Engineer: A phenylalanine sits in a loop of our target, an actinomycete DinB family protein, where the starting minibinder meets it.

Target: MDFAATTPDDVRRLVTGVPPRARALVEAHGDAAWRVPGAGGSWSAAEYLCHLRDVYAVFTIRLHRARTEDDPPLEPMFNDLRARRFGYGRAALAPAVDQLGDHVTGFLAELGRLDDAGWDRVVHRYPGEQRSTRWLARQAAHEGTHHLRDIAERLGAQA

Starting binder: SKYFSSIDDEKIDKKLEKYEPEIKPFLEKVKDKIESIPALKELGVTVDELKLSNILQILYVYFPNDPEIQEFVIKMLKKISDDDDDDFRKR

Modelled complex:
Amino acid sequence: MDFAATTPDDVRRLVTGVPPRARALVEAHGDAAWRVPGAGGSWSAAEYLCHLRDVYAVFTIRLHRARTEDDPPLEPMFNDLRARRFGYGRAALAPAVDQLGDHVTGFLAELGRLDDAGWDRVVHRYPGEQRSTRWLARQAAHEGTHHLRDIAERLGAQA
Amino acid sequence: SKYFSSIDDEKIDKKLEKYEPEIKPFLEKVKDKIESIPALKELGVTVDELKLSNILQILYVYFPNDPEIQEFVIKMLKKISDDDDDDFRKR
Repeated sequence: MDFAATTPDDVRRLVTGVPPRARALVEAHGDAAWRVPGAGGSWSAAEYLCHLRDVYAVFTIRLHRARTEDDPPLEPMFNDLRARRFGYGRAALAPAVDQLGDHVTGFLAELGRLDDAGWDRVVHRYPGEQRSTRWLARQAAHEGTHHLRDIAERLGAQA
Repeated sequence: SKYFSSIDDEKIDKKLEKYEPEIKPFLEKVKDKIESIPALKELGVTVDELKLSNILQILYVYFPNDPEIQEFVIKMLKKISDDDDDDFRKR
């Protein structure tokens, strides 16, 4: 994905493709393969799936706040802590894919609420680090593209 | 290919490592405040489990009206600030 060149239509297309690609991977590979940790303590395929599911819920809220508040600060997502605390590596795969689908539906609906001016509104994580709504949308599409590749590589390496 | 990930947080964490002797005493002072935040309490998270960048975000976002906490956050961000503006301004 070329981040700087990714249009709103590209974001919609890329994100729409995420749940069916994840479902195809769940159907193509046995459960045990999803649970194997990556090299160097990196996440298993199951952990990436659950993270990706939660990305779209979090970014839906971020898009909403970007549209409705003036330069709000964003809360951290706590990626590794969530994976540990909620047992991502042990989650049931089919429900996780269903939840991913539901979260993607909500994300696309929130994108649909943006007018032209809304795409240029900003948020920040730290003082002086502004990011546009356009950046948020691109980042959500990047998460999908990147983590589906990570999942496929993890599962393919075990075959 | 070049694309954005969580690498920005790792870059900030790297820069904060050399200031850990200054950060740690302050964290002990505010530990109970951080661990009392409802979202963190529900997760069962302790300050020792958090990356330094996450701690600065938490302090900034959840204690906007505590001038000592806000001054500390701004001080640390200034210390790690440099002219690396190759930031992620791609639109």

How should I read the results?

Analyst: Every structure and effect here comes from a computed model, plausible but never measured. That phenylalanine is the target's F78. Each candidate is compared with the parent, the best design so far.

Engineer: The binder's I58, in helix 3, rests on target F78. What does I58->M do?

Analyst: Affinity is expected to stay about level. Methionine only grazes target P76 and F78, apparently offering no better fit. The parent stays.

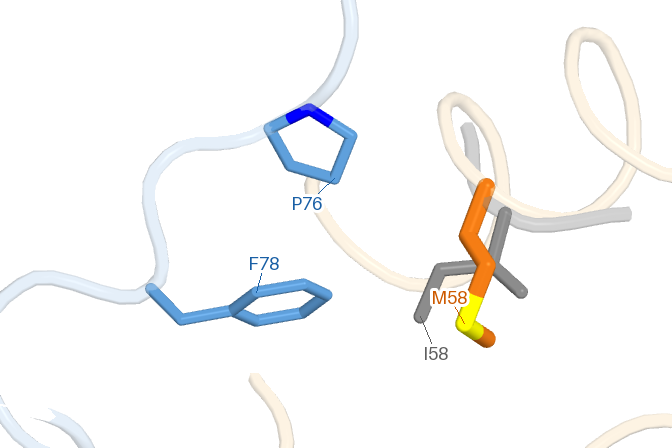
I58->M beside target P76 and F78, with the old side chain gray, the new one orange and target residues blue. Throughout, dashed lines are the polar contacts of just the one model drawn; the discussion ignores those that don't recur across predictions.

Engineer: And D8->A/L43->I/L50->I/R91->E? On the target, D8 lies near like-charged E129, L43 meets R85 and F86, L50 meets F78, and R91's backbone bonds to R138.

Analyst: No real change in affinity is expected, so none is kept. The pose shifts, E91 pairs with target R138, and A8 leaves the interface. I43 and I50 trade their aromatic partners for target L81, so gains and losses may cancel.

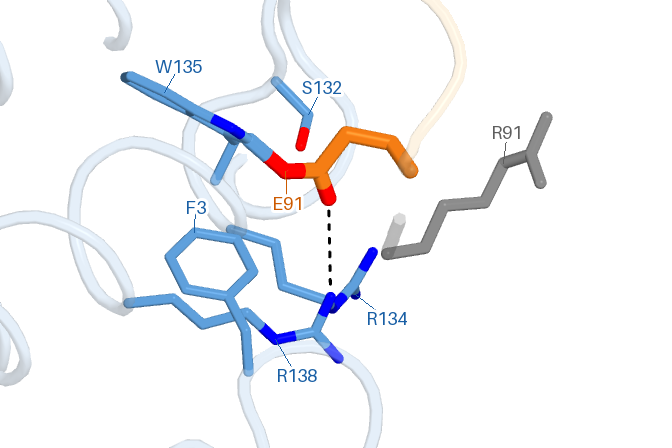
R91->E near target W135 and R138.

Engineer: What about N54->L? This helix 3 asparagine lies against target F78.

Analyst: That is expected to enhance affinity, making a new parent. Leucine covers target P76 as well as F78, and a hydrocarbon probably suits those nonpolar rings better than an amide. Binder L43 also reaches F78, though L50 leaves it and K51 loses its salt bridge to target D80.

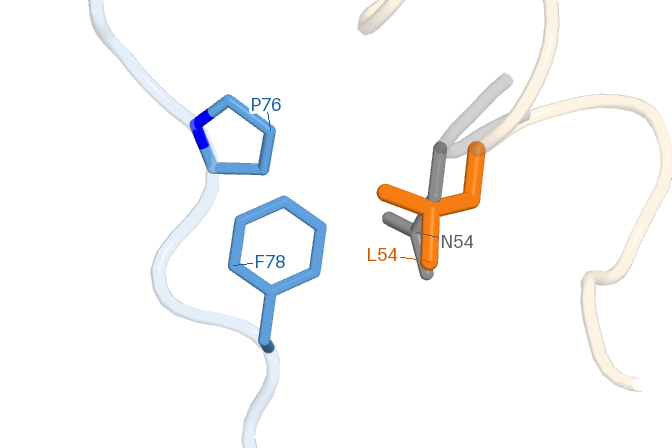
N54->L with target P76 and F78.

Engineer: Q57, a turn further on, touches target P76, R125 and Y126. How does Q57->A fare?

Analyst: It is expected to reduce affinity. Alanine just brushes P76 and Y126, and the pose moves. Glutamine's length seems necessary to span these two target loops, so it stays.

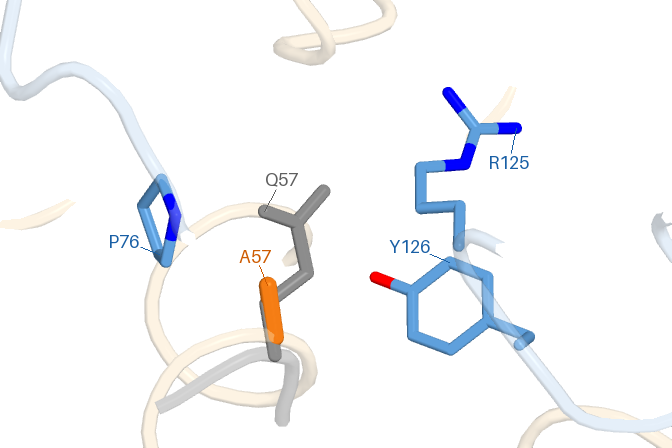
Q57->A among target P76, R125 and Y126.

Engineer: And S5->Y, at a loop serine that skims target R125?

Analyst: Expected affinity is much the same. The ring also only skims R125, so its bulk seems to go unused. Serine remains.

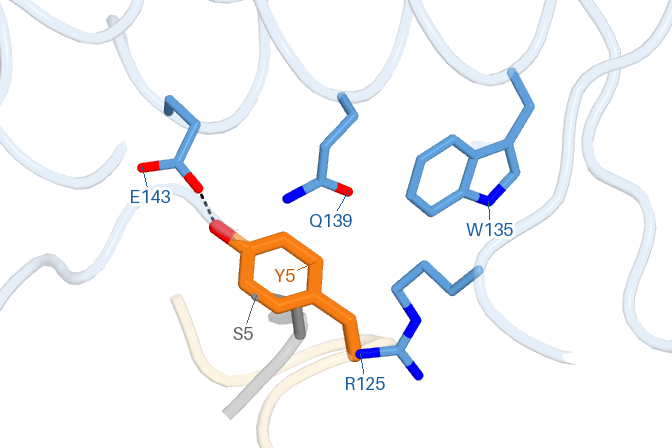
S5->Y near target R125, W135 and Q139.

Engineer: Consider S5->E/Q57->H/I58->L/Y60->R. We know the first three positions, and Y60 hydrogen-bonds to target H124 while leaning on P127.

Analyst: Together they are expected to reduce affinity sharply, and are dropped. The model finds no reliable placement. Changing three helix 3 contact residues at once may disrupt that face, but none can be singled out.

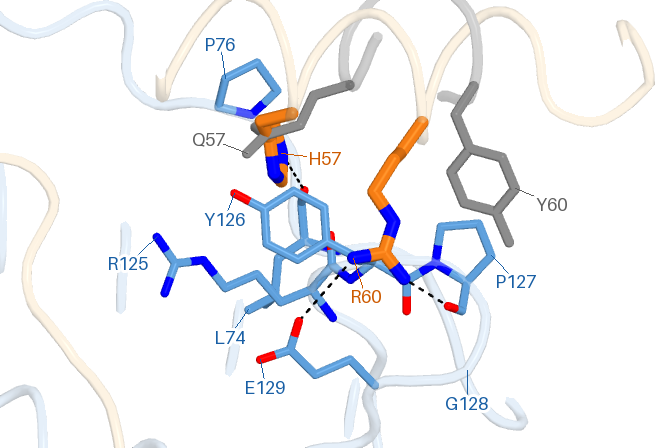
Q57->H and Y60->R near target P76, R125, Y126 and P127.

Engineer: What of Y3->F/I69->A/D85->F? In this parent, Y3 nestles among target W43, Y48, H51 and H147, while the helix 4 pair makes no lasting contact.

Analyst: The set is expected to reduce affinity and is discarded. Its pose is uncertain, so contacts cannot distinguish a missing hydroxyl from an effect on the binder's fold.

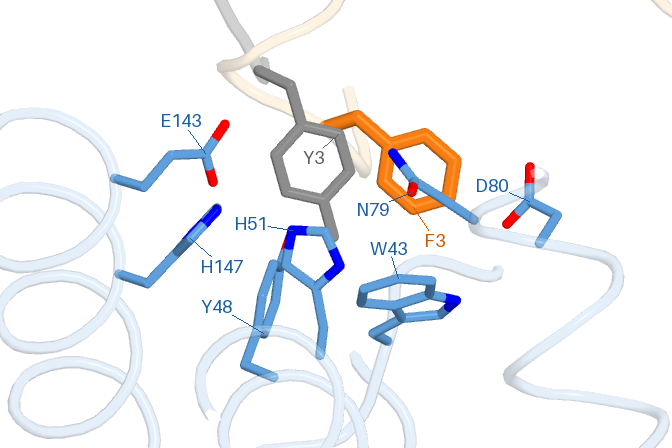
Y3->F with target W43, Y48, H51 and H147.

Engineer: K11, in helix 1, stays clear of the target. What follows from K11->Q?

Analyst: Affinity is expected to hold steady, presumably because glutamine stays clear too. The parent stands.

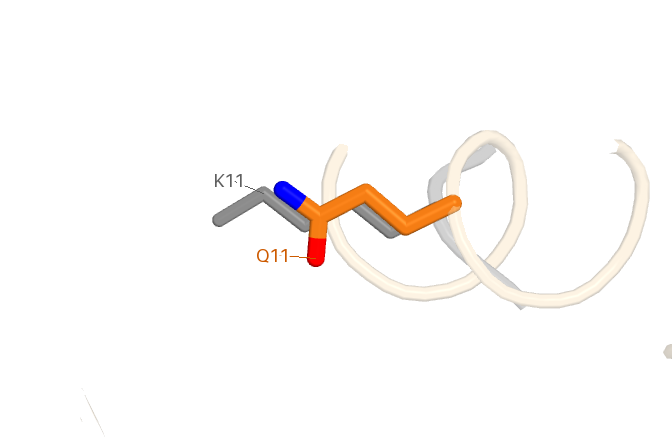
K11->Q, with no target residue near enough to draw.

Engineer: And V61->I, where the helix 3 valine touches target E75?

Analyst: Little difference in affinity is expected. Isoleucine meets target P73 and L74 instead, which looks like an even exchange. It is not adopted.

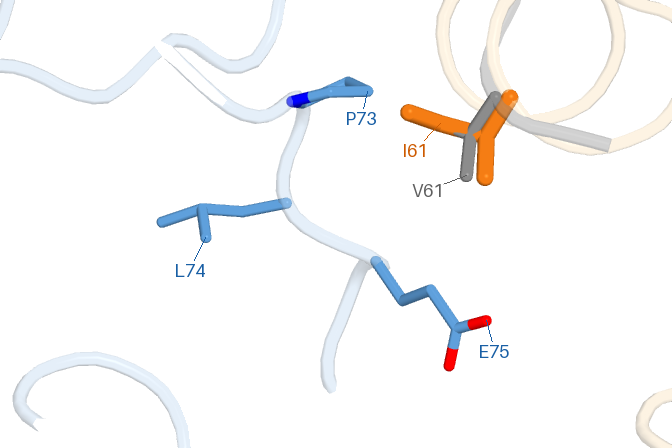
V61->I beside target P73, L74 and E75.

Engineer: Take Y3->F/F4->Y/Y60->F. Y3 has its aromatic neighbours, F4 lies on target W135, and Y60 bonds to target H124.

Analyst: We should expect this to reduce affinity, so the parent stays. F3 in the binder now only grazes target Q139, and Y4 loses contact. F60 lies along target H124 to P127 without the hydrogen bond. Any of these losses could be responsible.

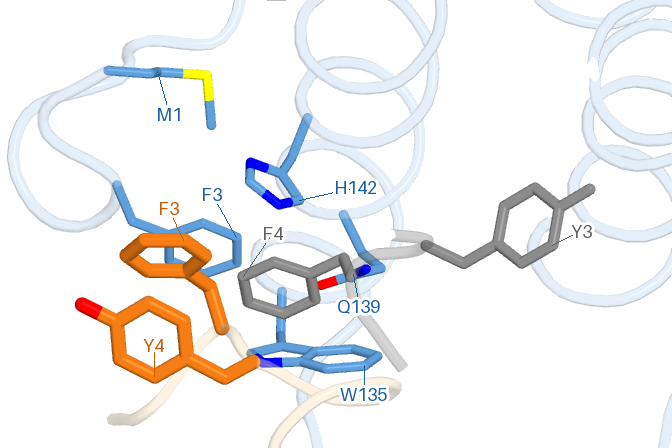
Y3->F and F4->Y near target W135, Q139 and H142, with the old binder laid onto the new pose.

Engineer: Y62 ends up lightly touching target E75, P76 and F78. What about Y62->K?

Analyst: Lysine is expected to reduce affinity despite the nearby glutamate, and is rejected. No dependable pose emerges. The ring may support the interface or the fold more than its light contacts suggest.

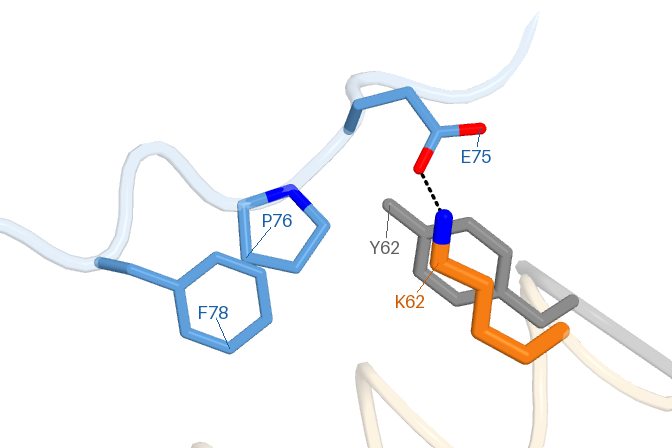
Y62->K near target E75, P76 and F78.

Engineer: And L40->Y, at the helix 2 leucine against target F78?

Analyst: That is expected to reduce affinity, and the binding position becomes uncertain. Perhaps tyrosine is too bulky or polar for the space beside F78. Leucine stays.

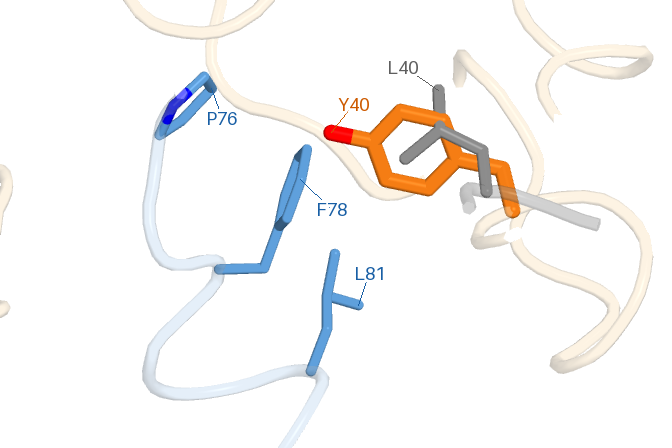
L40->Y near target P76, F78 and L81, with the variant laid onto the earlier design's pose.

Engineer: In helix 4, L77 covers target Y126 and P127. How does L77->Q do?

Analyst: The substitution is expected to reduce affinity and is not kept. Glutamine retains Y126 but loses P127, while binder L40 and L43 leave target F78. An amide is probably a poor cover for these rings.

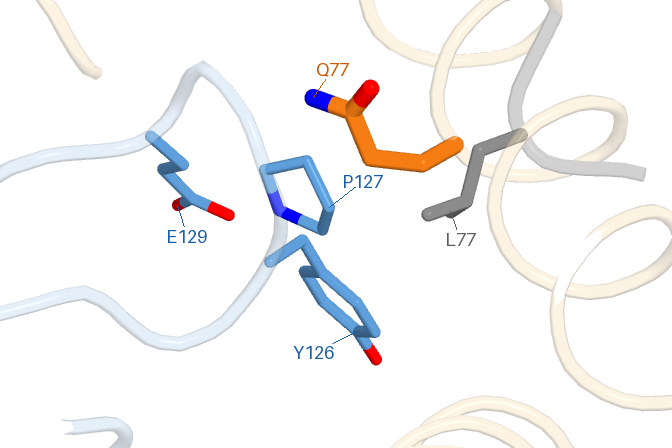
L77->Q with target Y126, P127 and E129.

Engineer: What about Y60->H alone, where tyrosine bonds to target H124 and touches P127?

Analyst: Histidine is expected to enhance affinity and joins the parent. It preserves both interactions. Binder V73 and I74 now reach target P127, and D9 hydrogen-bonds to target Y126, though S53 loses its bond there. The smaller ring may let helix 4 settle closer.

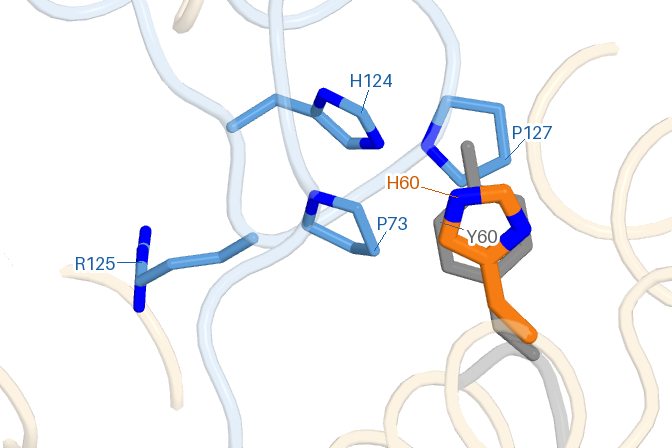
Y60->H beside target H124, R125 and P127.

Engineer: And I7->L/A39->K/V61->Y? I7 and A39 have no regular partners, and V61 touches target E75.

Analyst: Expect these to enhance affinity, and all three carry forward. K39 forms a salt bridge with target E75 and touches F78, Y61 stretches along target P73 to E75, and L7 brushes target R125 and R131. Binder Y62 also hydrogen-bonds to E75. Fuller engagement of that loop is a likely reason, but the credit cannot be divided.

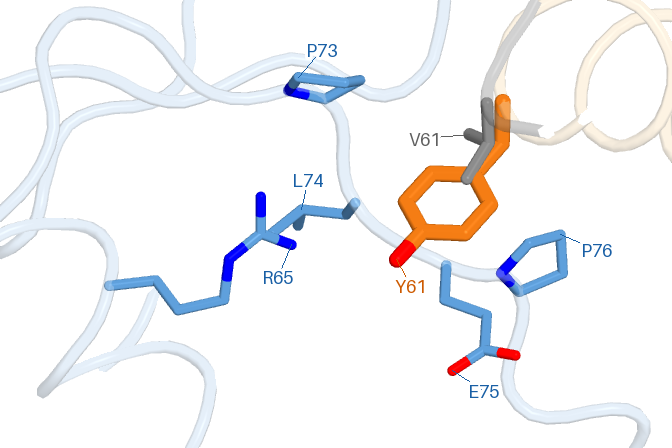
V61->Y along target P73, L74, E75 and P76.

Engineer: Now T46->K/I58->V/E71->D/R89->K. Only I58 contacts the target, at F78.

Analyst: This candidate is expected to enhance affinity and becomes the parent. V58 keeps F78, which binder V45 gains and K39 loses. The other three substitutions remain off the interface, and the contacts do not clearly explain the gain.

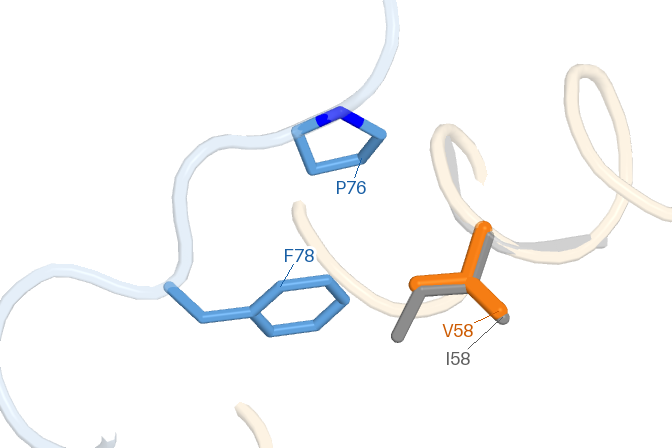
I58->V beside target P76 and F78.

Engineer: Y61 now lies along target P73 to P76. What does Y61->W do?

Analyst: It is expected to reduce affinity greatly, so tyrosine stays. Tryptophan keeps those partners and adds target R65, but binder V45 comes off F78 and Y62 no longer lies against E75. A site that accepts valine, isoleucine and tyrosine may be crowded by the double ring.

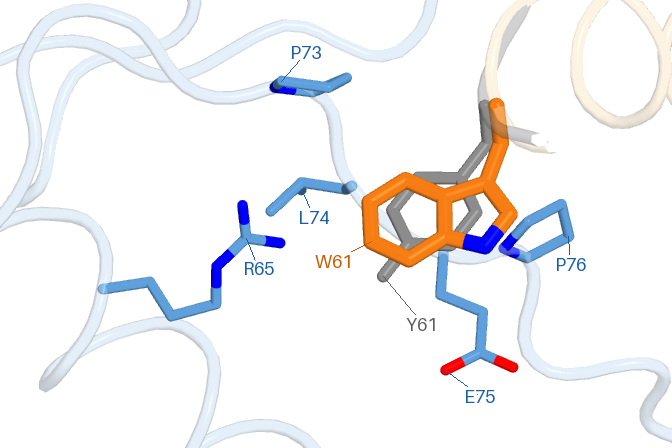
Y61->W with target R65 and P73 to P76.

Engineer: And I74->T, where the helix 4 isoleucine meets target P127?

Analyst: Affinity is expected to be essentially unchanged. Threonine touches P127 only faintly, suggesting this contact is secondary. The parent is retained.

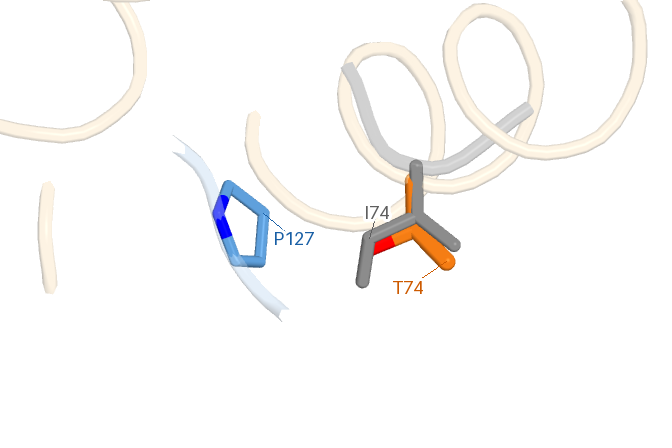
I74->T beside target P127.

Engineer: Which design comes out best?

Analyst: The one carrying I7->L/A39->K/T46->K/N54->L/I58->V/Y60->H/V61->Y/E71->D/R89->K. Its modelled interface is confident, and its expected affinity is far above the start's.

Final binder: SKYFSSLDDEKIDKKLEKYEPEIKPFLEKVKDKIESIPKLKELGVKVDELKLSLILQVLHYYFPNDPEIQDFVIKMLKKISDDDDDDFKKR

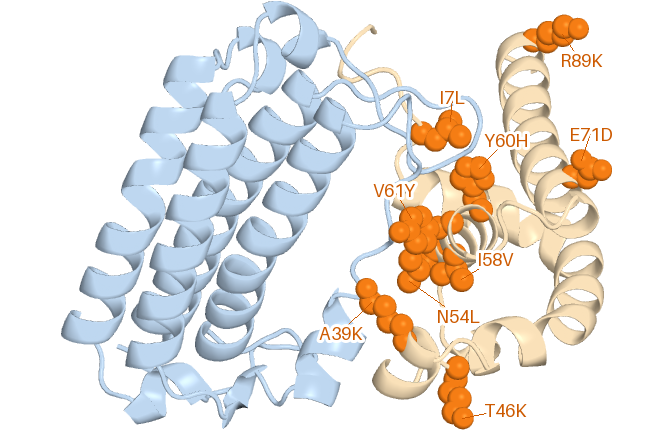
The final complex, with the target pale blue, the binder pale orange and side chains that differ from the start as orange spheres.

Engineer: So what does this target want?

Analyst: The predictions favor gripping two target loops. Around F78, they favor aliphatic side chains at binder positions 40, 43, 45, 54 and 58, with the clearest support for leucine at 40 and 54. Along target P73 to P76, they favor tyrosines at 61 and 62, with K39 pairing with E75.

On the target's H124 to P127 loop, they favor glutamine's reach at binder position 57, a compact hydrogen-bonding ring at 60 and leucine at 77. Salt bridges from binder D9 and E42 to target R125 and R85 line the edges.

They disfavor alanine at 57, glutamine at 77, lysine at 62, tyrosine at 40 and especially tryptophan at 61, where touching more of the target comes with weaker predicted binding.